# Substitutions in a minibinder against a DUF3299 domain-containing protein

The target is a DUF3299 domain-containing protein from a Saprospiraceae bacterium.

Target sequence: MKYILFTLVLFFTVNLSAQDNVDPWNILAMVDKESKFDDLLGMIIQTATPKPVVEPLNGKEMTIKGHIIALAAKTELSHFMFSRYPQNMCFFCGAAGPESAMQVFMKDGEKINYTSDKVILKGILNIQKGDPSGLIYTLTDAELLEIVKS

Starting binder sequence: DEELRRMLARLYEIARRQLEKYADDAEKMIRAFAYVHNALWYQKEDAKTEEAKRLIAGSQQRINELLIEFLRRFAQ

Predicted starting complex, target first:
């Protein structure tokens, strides 16, 4: 009896390590299209709405790899756009949907330098359901973990 | 095609007005941009001709350039 309980505890601790390899972008890409009439644009528009499987990530810490998008001539950044795809294939060039991008706000007093290398960020994911802009993801209190040298 | 070009011109002007409205706030300017840009993304996905897709993509590019100009002014 006692040996069986001890063995089960060891199996649980080993299994926790196997979950580190999930790419968060695959979950964040799980969106539905919704159509509605938009008063500002005077037309029917479509927007991305996260599927229910995404909602548990709201307010949770996330570690995520991606690309800093250069929108201004600043080299030191505390607020920036972050993309699943390189700038020439990203949302801003019209090559990918809005679920592939997020706004990032660095933790107070932290900045990063622009780089064309991929970076790994850690921060709090926020899901803005019903945002008419379609930018449904924001990463707050972010910090740089790694610059991925190619 | 004339009807599409008229719609694209109207959406460009809406984007300009929204960016001007939020010119003091980079986060809100990016959302104002995304509002129109995202609507065009889905219009392009549903477009039935390559010419329509090209026109919509051109409008997205013009609106992107507009956002960059407003963000540059903000950074001054």
């Amino acid at each position: 009896m006692k040996y069986i309980l001890f063995t089960l505890v060891l199996f649980f601790t080993v299994n926790l390590s196997a979950q580190d390899n999930v790419d968060p972008w695959n979950i964040l890409a799980m969106v539905d299209k919704e159509s509605k009439f938009d008063d500002l644009l005077g037309m029917i528009i479509q927007t991305a709405t996260p599927k229910p499987v995404v909602e548990p990530l709201n307010g949770k810490e996330m570690t995520i790899k991606g690309h800093i998008i250069a929108l201004a001539a600043k080299t030191e950044l505390s607020h920036f756009m972050f993309s699943r795809y390189p700038q020439n294939m990203c949302f801003f060039c019209g090559a990918a949907g809005p679920e592939s991008a997020m706004q990032v706000f660095m933790k107070d007093g932290e900045k990063i330098n622009y780089t064309s290398d991929k970076v790994i960020l850690k921060g709090i994911l926020n899901i803005q359901k019903g945002d008419p802009s379609g930018l449904i993801y924001t990463l707050t209190d972010a910090e740089l973990l790694e610059i991925v040298k190619s | 095609d004339e009807e599409l070009r008229r719609m694209l011109a109207r959406l460009y002007e809406i984007a300009r007005r929204q960016l001007e409205k939020y010119a003091d706030d980079a986060e809100k300017m990016i959302r104002a941009f995304a509002y129109v840009h995202n609507a065009l993304w889905y219009q392009k996905e549903d477009a039935k001709t390559e010419e329509a897709k090209r026109l919509i993509a051109g409008s997205q590019q013009r609106i992107n350039e507009l956002l960059i100009e407003f963000l540059r002014r903000f950074a001054q």

All structures and binding effects here are computed rather than measured, so they may be mistaken.

## Lysine in place of Ala34

The first candidate has lysine in place of Ala34, on the binder's second helix, where the methyl group rests against the target's Phe91, Ser133 and Leu135.

The result is a large predicted loss relative to the parent, here the starting design. No reliable bound arrangement emerges, so there are no new contacts to read. A long, charged side chain probably cannot fit into this tight, mostly nonpolar spot.

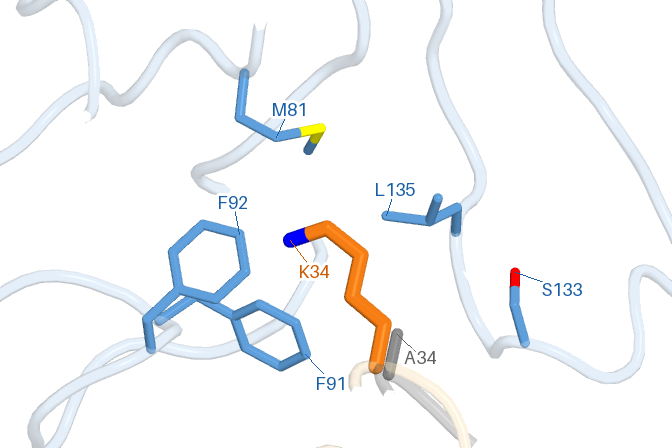
Lysine in place of Ala34 near the target's Phe91, Ser133 and Leu135, with the old side chain gray, the new one orange and target residues blue. The close-ups each come from a single predicted structure, whose polar contacts are dashed; a bond that most other predictions lack is treated as absent in the text.

## Glutamate in place of Arg31, aspartate in place of Phe33

Both substitutions are on the second helix. Arg31 forms a salt bridge with the target's Asp131 and hydrogen bonds to Thr138 and the Leu135 backbone, while the binder's Phe33 lies against the target's Phe92.

Together they bring a large predicted loss. Glu31 finds a hydrogen bond to the target's Gln103 but puts negative charge near Asp131, and Asp33 hardly reaches Phe92. Charge repulsion and lost aromatic packing could each contribute.

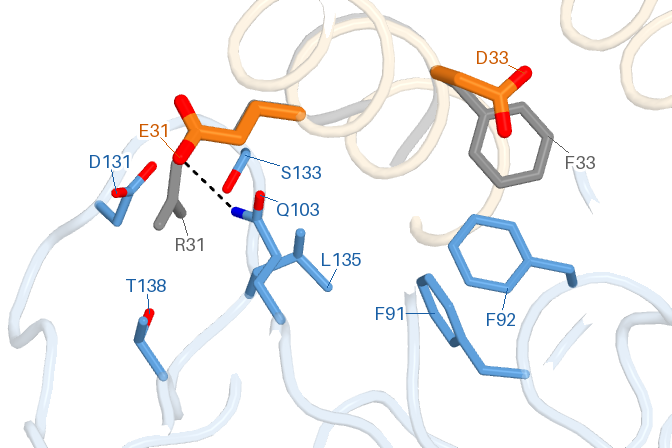
Glutamate in place of Arg31 and aspartate in place of Phe33, with the target's Phe92, Gln103 and Asp131.

## Lysine in place of Leu11, tyrosine in place of Arg31

Leu11, on the binder's first helix, sits against the target's Leu41 and Met43. This candidate makes it lysine and puts tyrosine in place of Arg31, the partner of the target's Asp131.

The predicted loss is large. Lys11 keeps Met43 but loses Leu41, and the binder's Arg10 no longer bonds to the Leu41 backbone. Tyr31 lies against the target's Gln103, Ser133 and Leu135 and hydrogen bonds to Gln128. Those contacts apparently cannot offset a missing salt bridge and a charge on a hydrophobic patch.

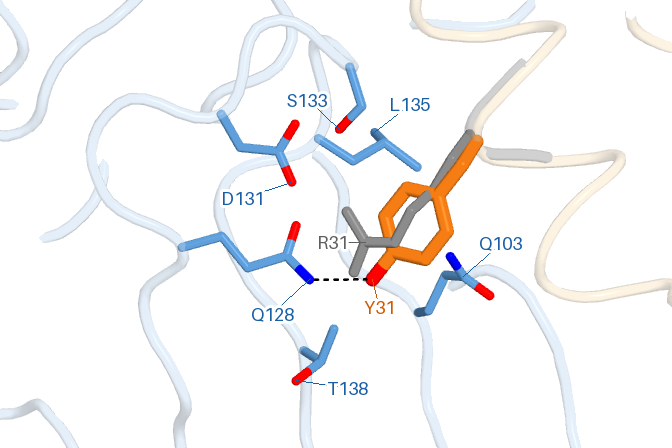
Tyrosine in place of Arg31, with the target's Gln128, Asp131, Ser133 and Leu135.

## Aspartate in place of Asn64

Asn64, on the binder's third helix, hydrogen bonds to the backbone of the target's Phe92. Aspartate has nearly the same shape but is negatively charged.

This substitution alone gives a large predicted loss. Asp64 only grazes Phe92, and the binder's His37 loses its bond to the target's Phe91 backbone. A carboxylate is probably costly to shield from water beside aromatic rings and backbone carbonyls.

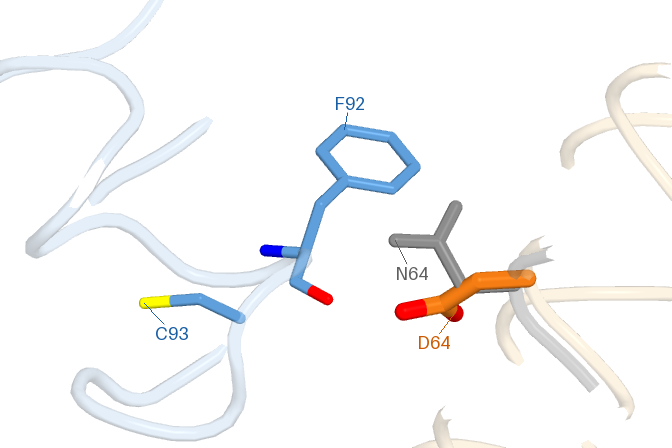
Aspartate in place of Asn64, with the target's Phe92 and Cys93.

## Methionine in place of Arg31, leucine in place of Ile68

Here methionine replaces Arg31, with its polar links to the target's Asp131, Leu135 and Thr138. Leucine replaces the third helix's Ile68, which just brushes the target's Leu71.

The candidate shows a predicted loss. Leu68 settles against the target's Leu71 and Phe92, but Met31 retains only packing with Leu135. The missing polar interactions seem the likelier cause, although neither substitution is tried alone.

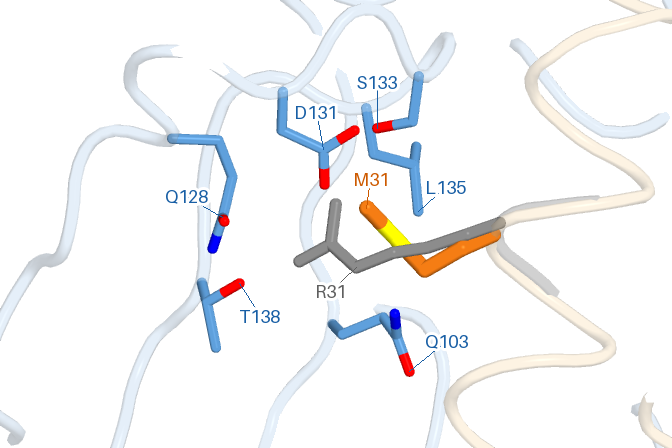
Methionine in place of Arg31, with the target's Asp131, Leu135 and Thr138.

## Serine in place of Ala39

Ala39, on the binder's second helix, makes only faint contact with the target's Leu41 and Ile45. Serine adds a hydroxyl group.

Predicted binding is essentially unchanged, and the parent stays. Ser39 is similarly loose against those residues and the target's Met43, suggesting room for a small polar group that has little to do.

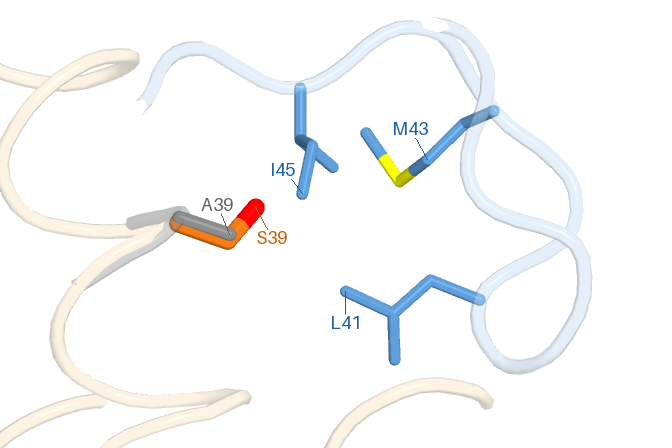
Serine in place of Ala39, with the target's Leu41, Met43 and Ile45.

## Asparagine in place of Ile30, tyrosine in place of Ala39

Ile30, on the second helix, rests on the target's Met81 and Gln103. It becomes asparagine, while tyrosine replaces Ala39, loosely beside the target's Leu41 and Ile45.

A predicted loss follows. Tyr39 makes fuller contact with Leu41 and Ile45, but Asn30 keeps only Met81. The binder's Glu27 and Arg31 also lose hydrogen bonds to the target's Gln103 and Leu135, respectively. A poorer fit at position 30 or a shift forced by the tyrosine could be responsible.

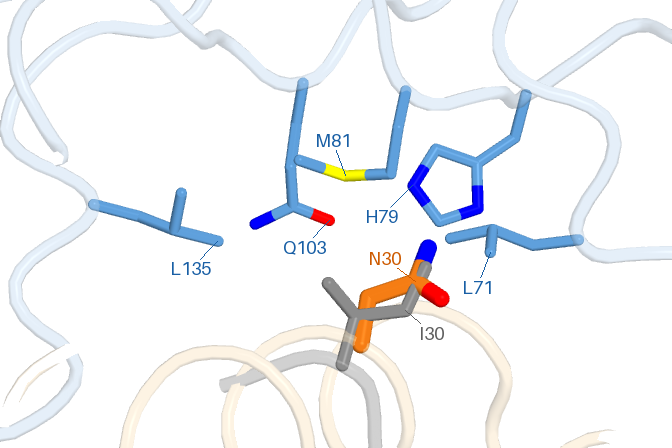
Asparagine in place of Ile30, with the target's Met81 and Gln103.

## Lysine in place of Ile68

This candidate puts lysine in place of the binder's Ile68, which is scarcely in contact with the target's Leu71.

There is no appreciable predicted gain or loss, so the parent keeps isoleucine. Lys68 is just as marginal a contact. At this edge of the interface, its charge can probably stay in water.

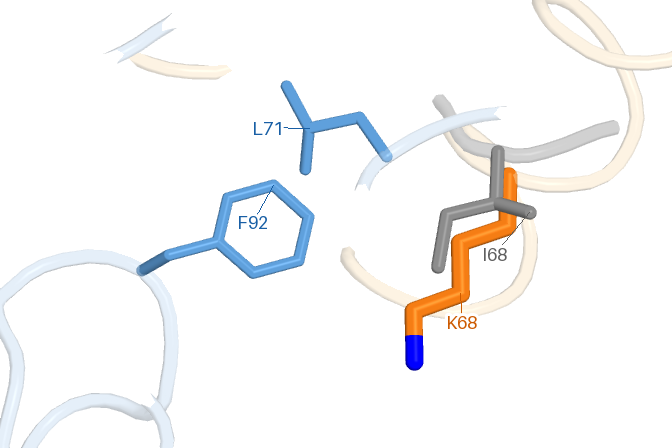
Lysine in place of Ile68, with the target's Leu71 and Phe92.

## Arginine in place of Leu11, leucine in place of Glu27

Arginine replaces Leu11, which covers the target's Leu41 and Met43. Leucine replaces Glu27, which lies against the target's Phe105 and makes a backbone hydrogen bond with Gln103.

The pair produces a predicted loss. Leu27 meets the target's His79 and Phe105, while the binder's Ile30 comes away from Met81 and Gln103. Like lysine before it, Arg11 keeps only Met43, and the binder's Arg10 loses its bond to Leu41. That repetition suggests leucine helps seat the first helix.

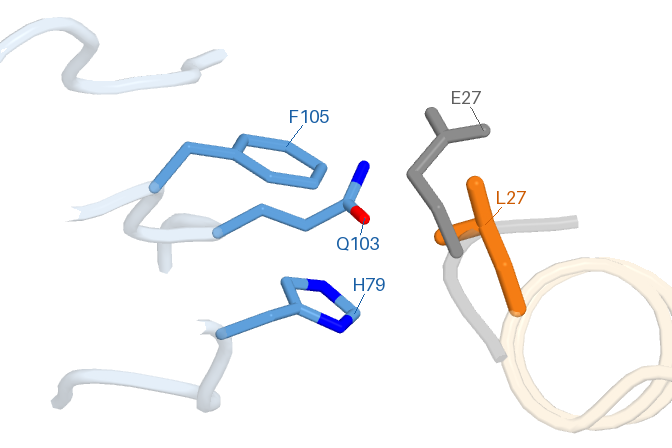
Leucine in place of Glu27, with the target's His79, Gln103 and Phe105.

## Isoleucine in place of Leu11, methionine in place of Ile30

Both substitutions preserve hydrophobic character. In the parent, Leu11 contacts the target's Leu41 and Met43, and Ile30 contacts Met81 and Gln103.

The outcome is a large predicted loss. Ile11 also misses Leu41, and Met30 trades Gln103 for the target's Leu71. The binder's Ala34 loses contact with the target's Phe91 as well. Shape appears to matter beyond hydrophobicity, though the two effects cannot be separated.

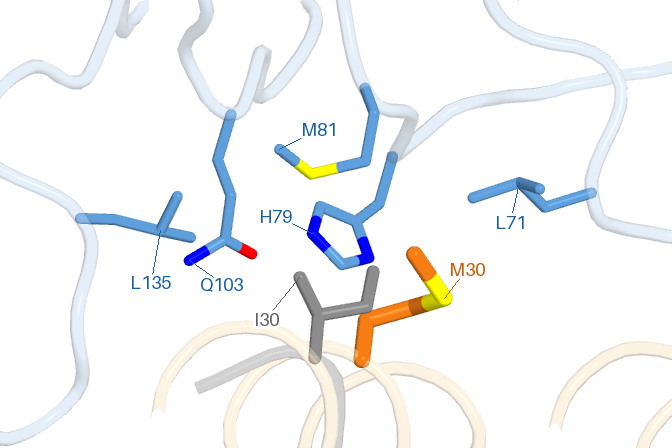
Methionine in place of Ile30, with the target's Leu71, Met81 and Gln103.

## Arginine in place of Tyr35

Tyr35, on the binder's second helix, hydrogen bonds to the target's Asp38 and lies among Leu40, Leu41, Pro132 and Ser133. The candidate has arginine there.

This yields a predicted gain, and the candidate becomes the parent. Arg35 forms a salt bridge with Asp38 while still lying along Leu40, Pro132 and Ser133. Arginine probably suits the site because its aliphatic stem preserves much of the packing and its tip complements the acid.

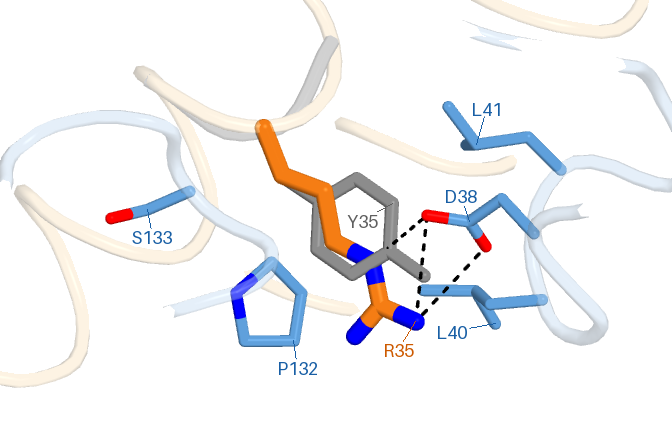
Arginine in place of Tyr35, with the target's Asp38, Leu40, Pro132 and Ser133.

## Glycine in place of Asp46

Glycine replaces the binder's Asp46, a second-helix residue that only skims the target's Gln46.

Against the new parent, the predicted loss is large. Gly46 has no persistent target contact. Elsewhere contacts rearrange, with the binder's Ile14 leaving the target's Leu40 and the binder's Tyr42 leaving Lys33. So faint an original contact does not explain the result, but glycine's flexibility may destabilize the helix.

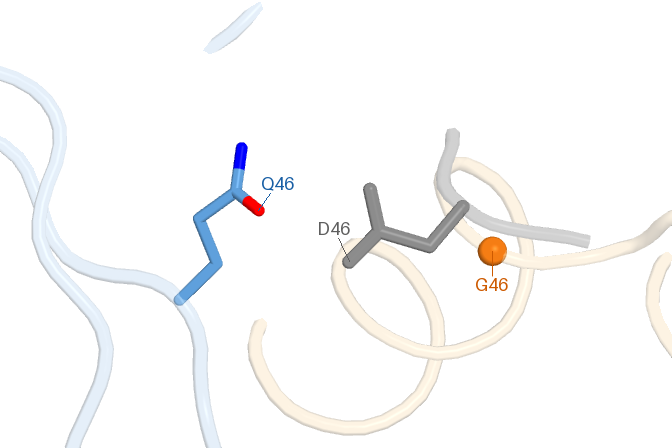
Glycine in place of the binder's Asp46, with the target's Gln46.

## Tryptophan in place of Ile14, leucine in place of Ala34

Two binder side chains grow here. Ile14, on the first helix, contacts the target's Leu40 and Leu41, and Ala34 sits against Phe91, Ser133 and Leu135.

The candidate registers a large predicted loss. Trp14 keeps both leucines and bonds to the Leu40 backbone, while Leu34 adds the target's Phe92. However, the binder's Gln18, Glu27 and Ile30 lose their packing on Leu40, Phe105 and Met81, respectively. Extra bulk may prop the surfaces apart, consistent with the earlier lysine at position 34.

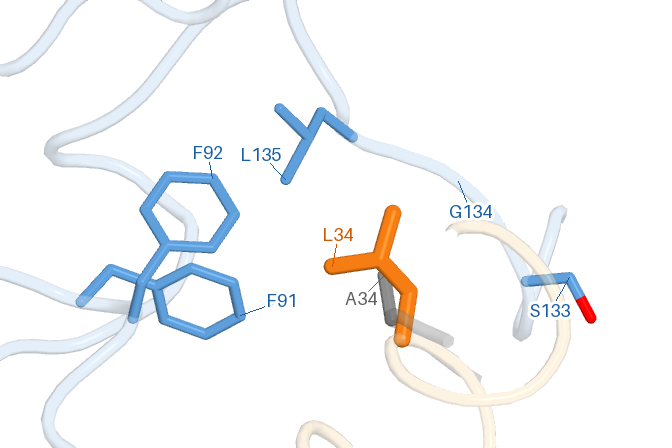
Leucine in place of Ala34, with the target's Phe91, Phe92, Ser133 and Leu135.

## Serine in place of Arg35, tyrosine in place of Lys44

Serine replaces Arg35, the partner of the target's Asp38. Farther along the same helix, tyrosine replaces Lys44, which hydrogen bonds to the backbone of the target's Gly94.

The combination gives a large predicted loss, with no dependable placement of the binder. Serine is probably too short to supply what tyrosine or arginine does at position 35, but Tyr44 may contribute too.

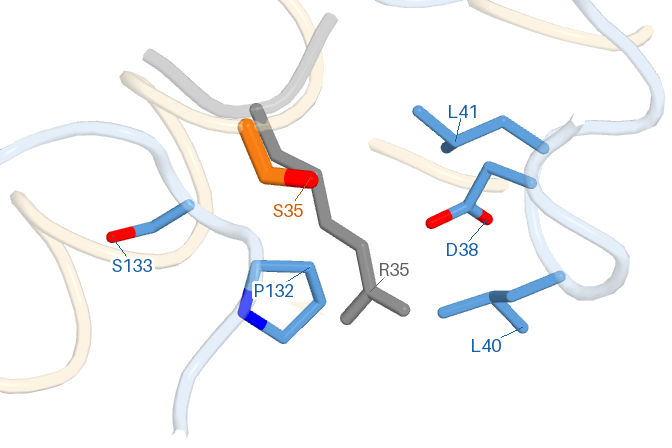
Serine in place of Arg35, with the target's Asp38, Leu40, Pro132 and Ser133.

## Tyrosine in place of Trp41, leucine in place of Asn64

The second helix's Trp41 lies across the target's loop from Gly94 to Gly97, and Asn64 bonds to the target's Phe92 backbone. They become tyrosine and leucine, respectively.

The result is a predicted gain, and both substitutions pass into the new parent. Tyr41 keeps contact with Gly94, Ala96 and Gly97 and adds a hydrogen bond to the Gly97 backbone. Leu64 trades its hydrogen bond for packing against Phe92. Either could drive the gain. Since asparagine's bond is dispensable here, the earlier aspartate probably suffered mainly from its charge.

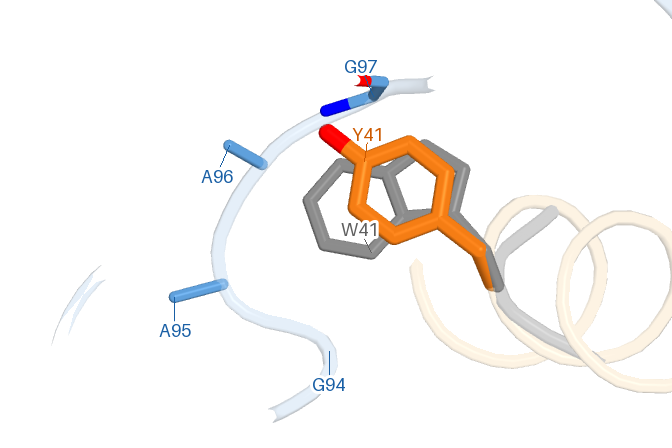
Tyrosine in place of Trp41, with the target's Gly94, Ala95, Ala96 and Gly97.

## Tyrosine in place of Glu27 and of Phe33

In this parent, Glu27 rests on the target's Phe105 and Phe33 on the target's Phe92. Both become tyrosine.

Predicted binding stays about level, and neither substitution is kept. Tyr27 contacts Gln103 as well as Phe105, and Tyr33 still meets Phe92. Preserving a ring at position 33 probably helps make the pair tolerable.

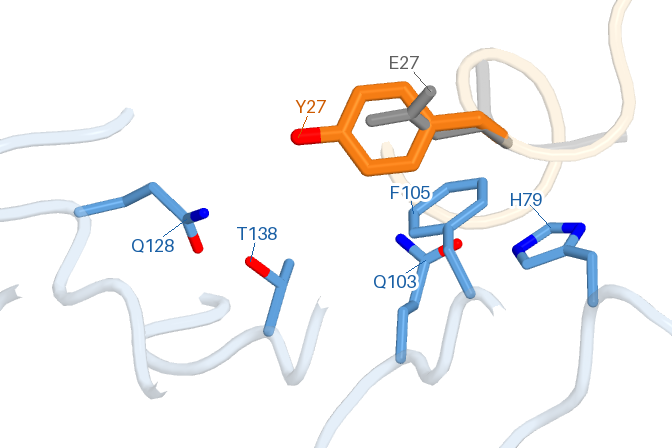
Tyrosine in place of Glu27, with the target's His79, Gln103 and Phe105.

## What the target wants from a binder

The best design has arginine in place of Tyr35, tyrosine in place of Trp41 and leucine in place of Asn64. It shows a large predicted gain over the start, with a confidently modelled interface.

Final binder sequence: DEELRRMLARLYEIARRQLEKYADDAEKMIRAFARVHNALYYQKEDAKTEEAKRLIAGSQQRILELLIEFLRRFAQ

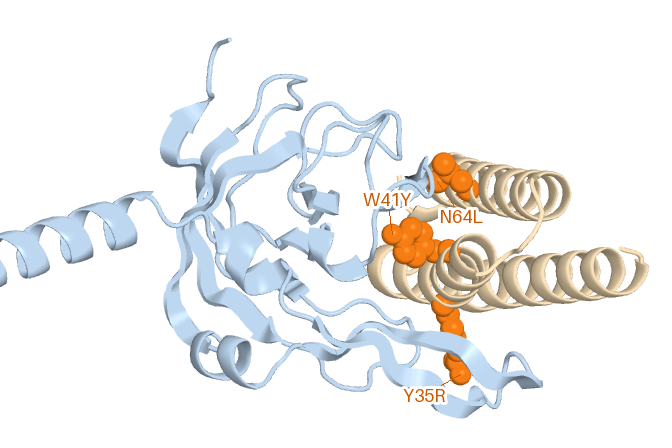
The final complex, with the target pale blue, the binder pale orange and side chains that differ from the start as orange spheres.

The predictions favor a second helix that carries most of the interface. Position 35 is best served by arginine, reaching the target's Asp38, the only gain traced to a single substitution. Tyrosine at 41, against the target's Gly94 to Gly97 loop, and leucine at 64, against Phe92, are favored as a pair. The target's Phe91 and Phe92 also appear to suit a ring at binder position 33 and a very small residue at 34.

The binder's Leu11 and Ile14 cover the target's patch of Leu40, Leu41 and Met43, and Ile30 covers Met81. These and Arg31 look worth keeping, though all were changed only in pairs, and Arg31 merely rests against the target's Ser133 in the final model. Serine at 39 and lysine at 68 are tolerated.

The predictions argue against bulk at binder position 34, negative charge beside the target's Phe92, charged residues at 11 and glycine at 46. Extra contacts at one position offer little if they unseat the rest of the interface.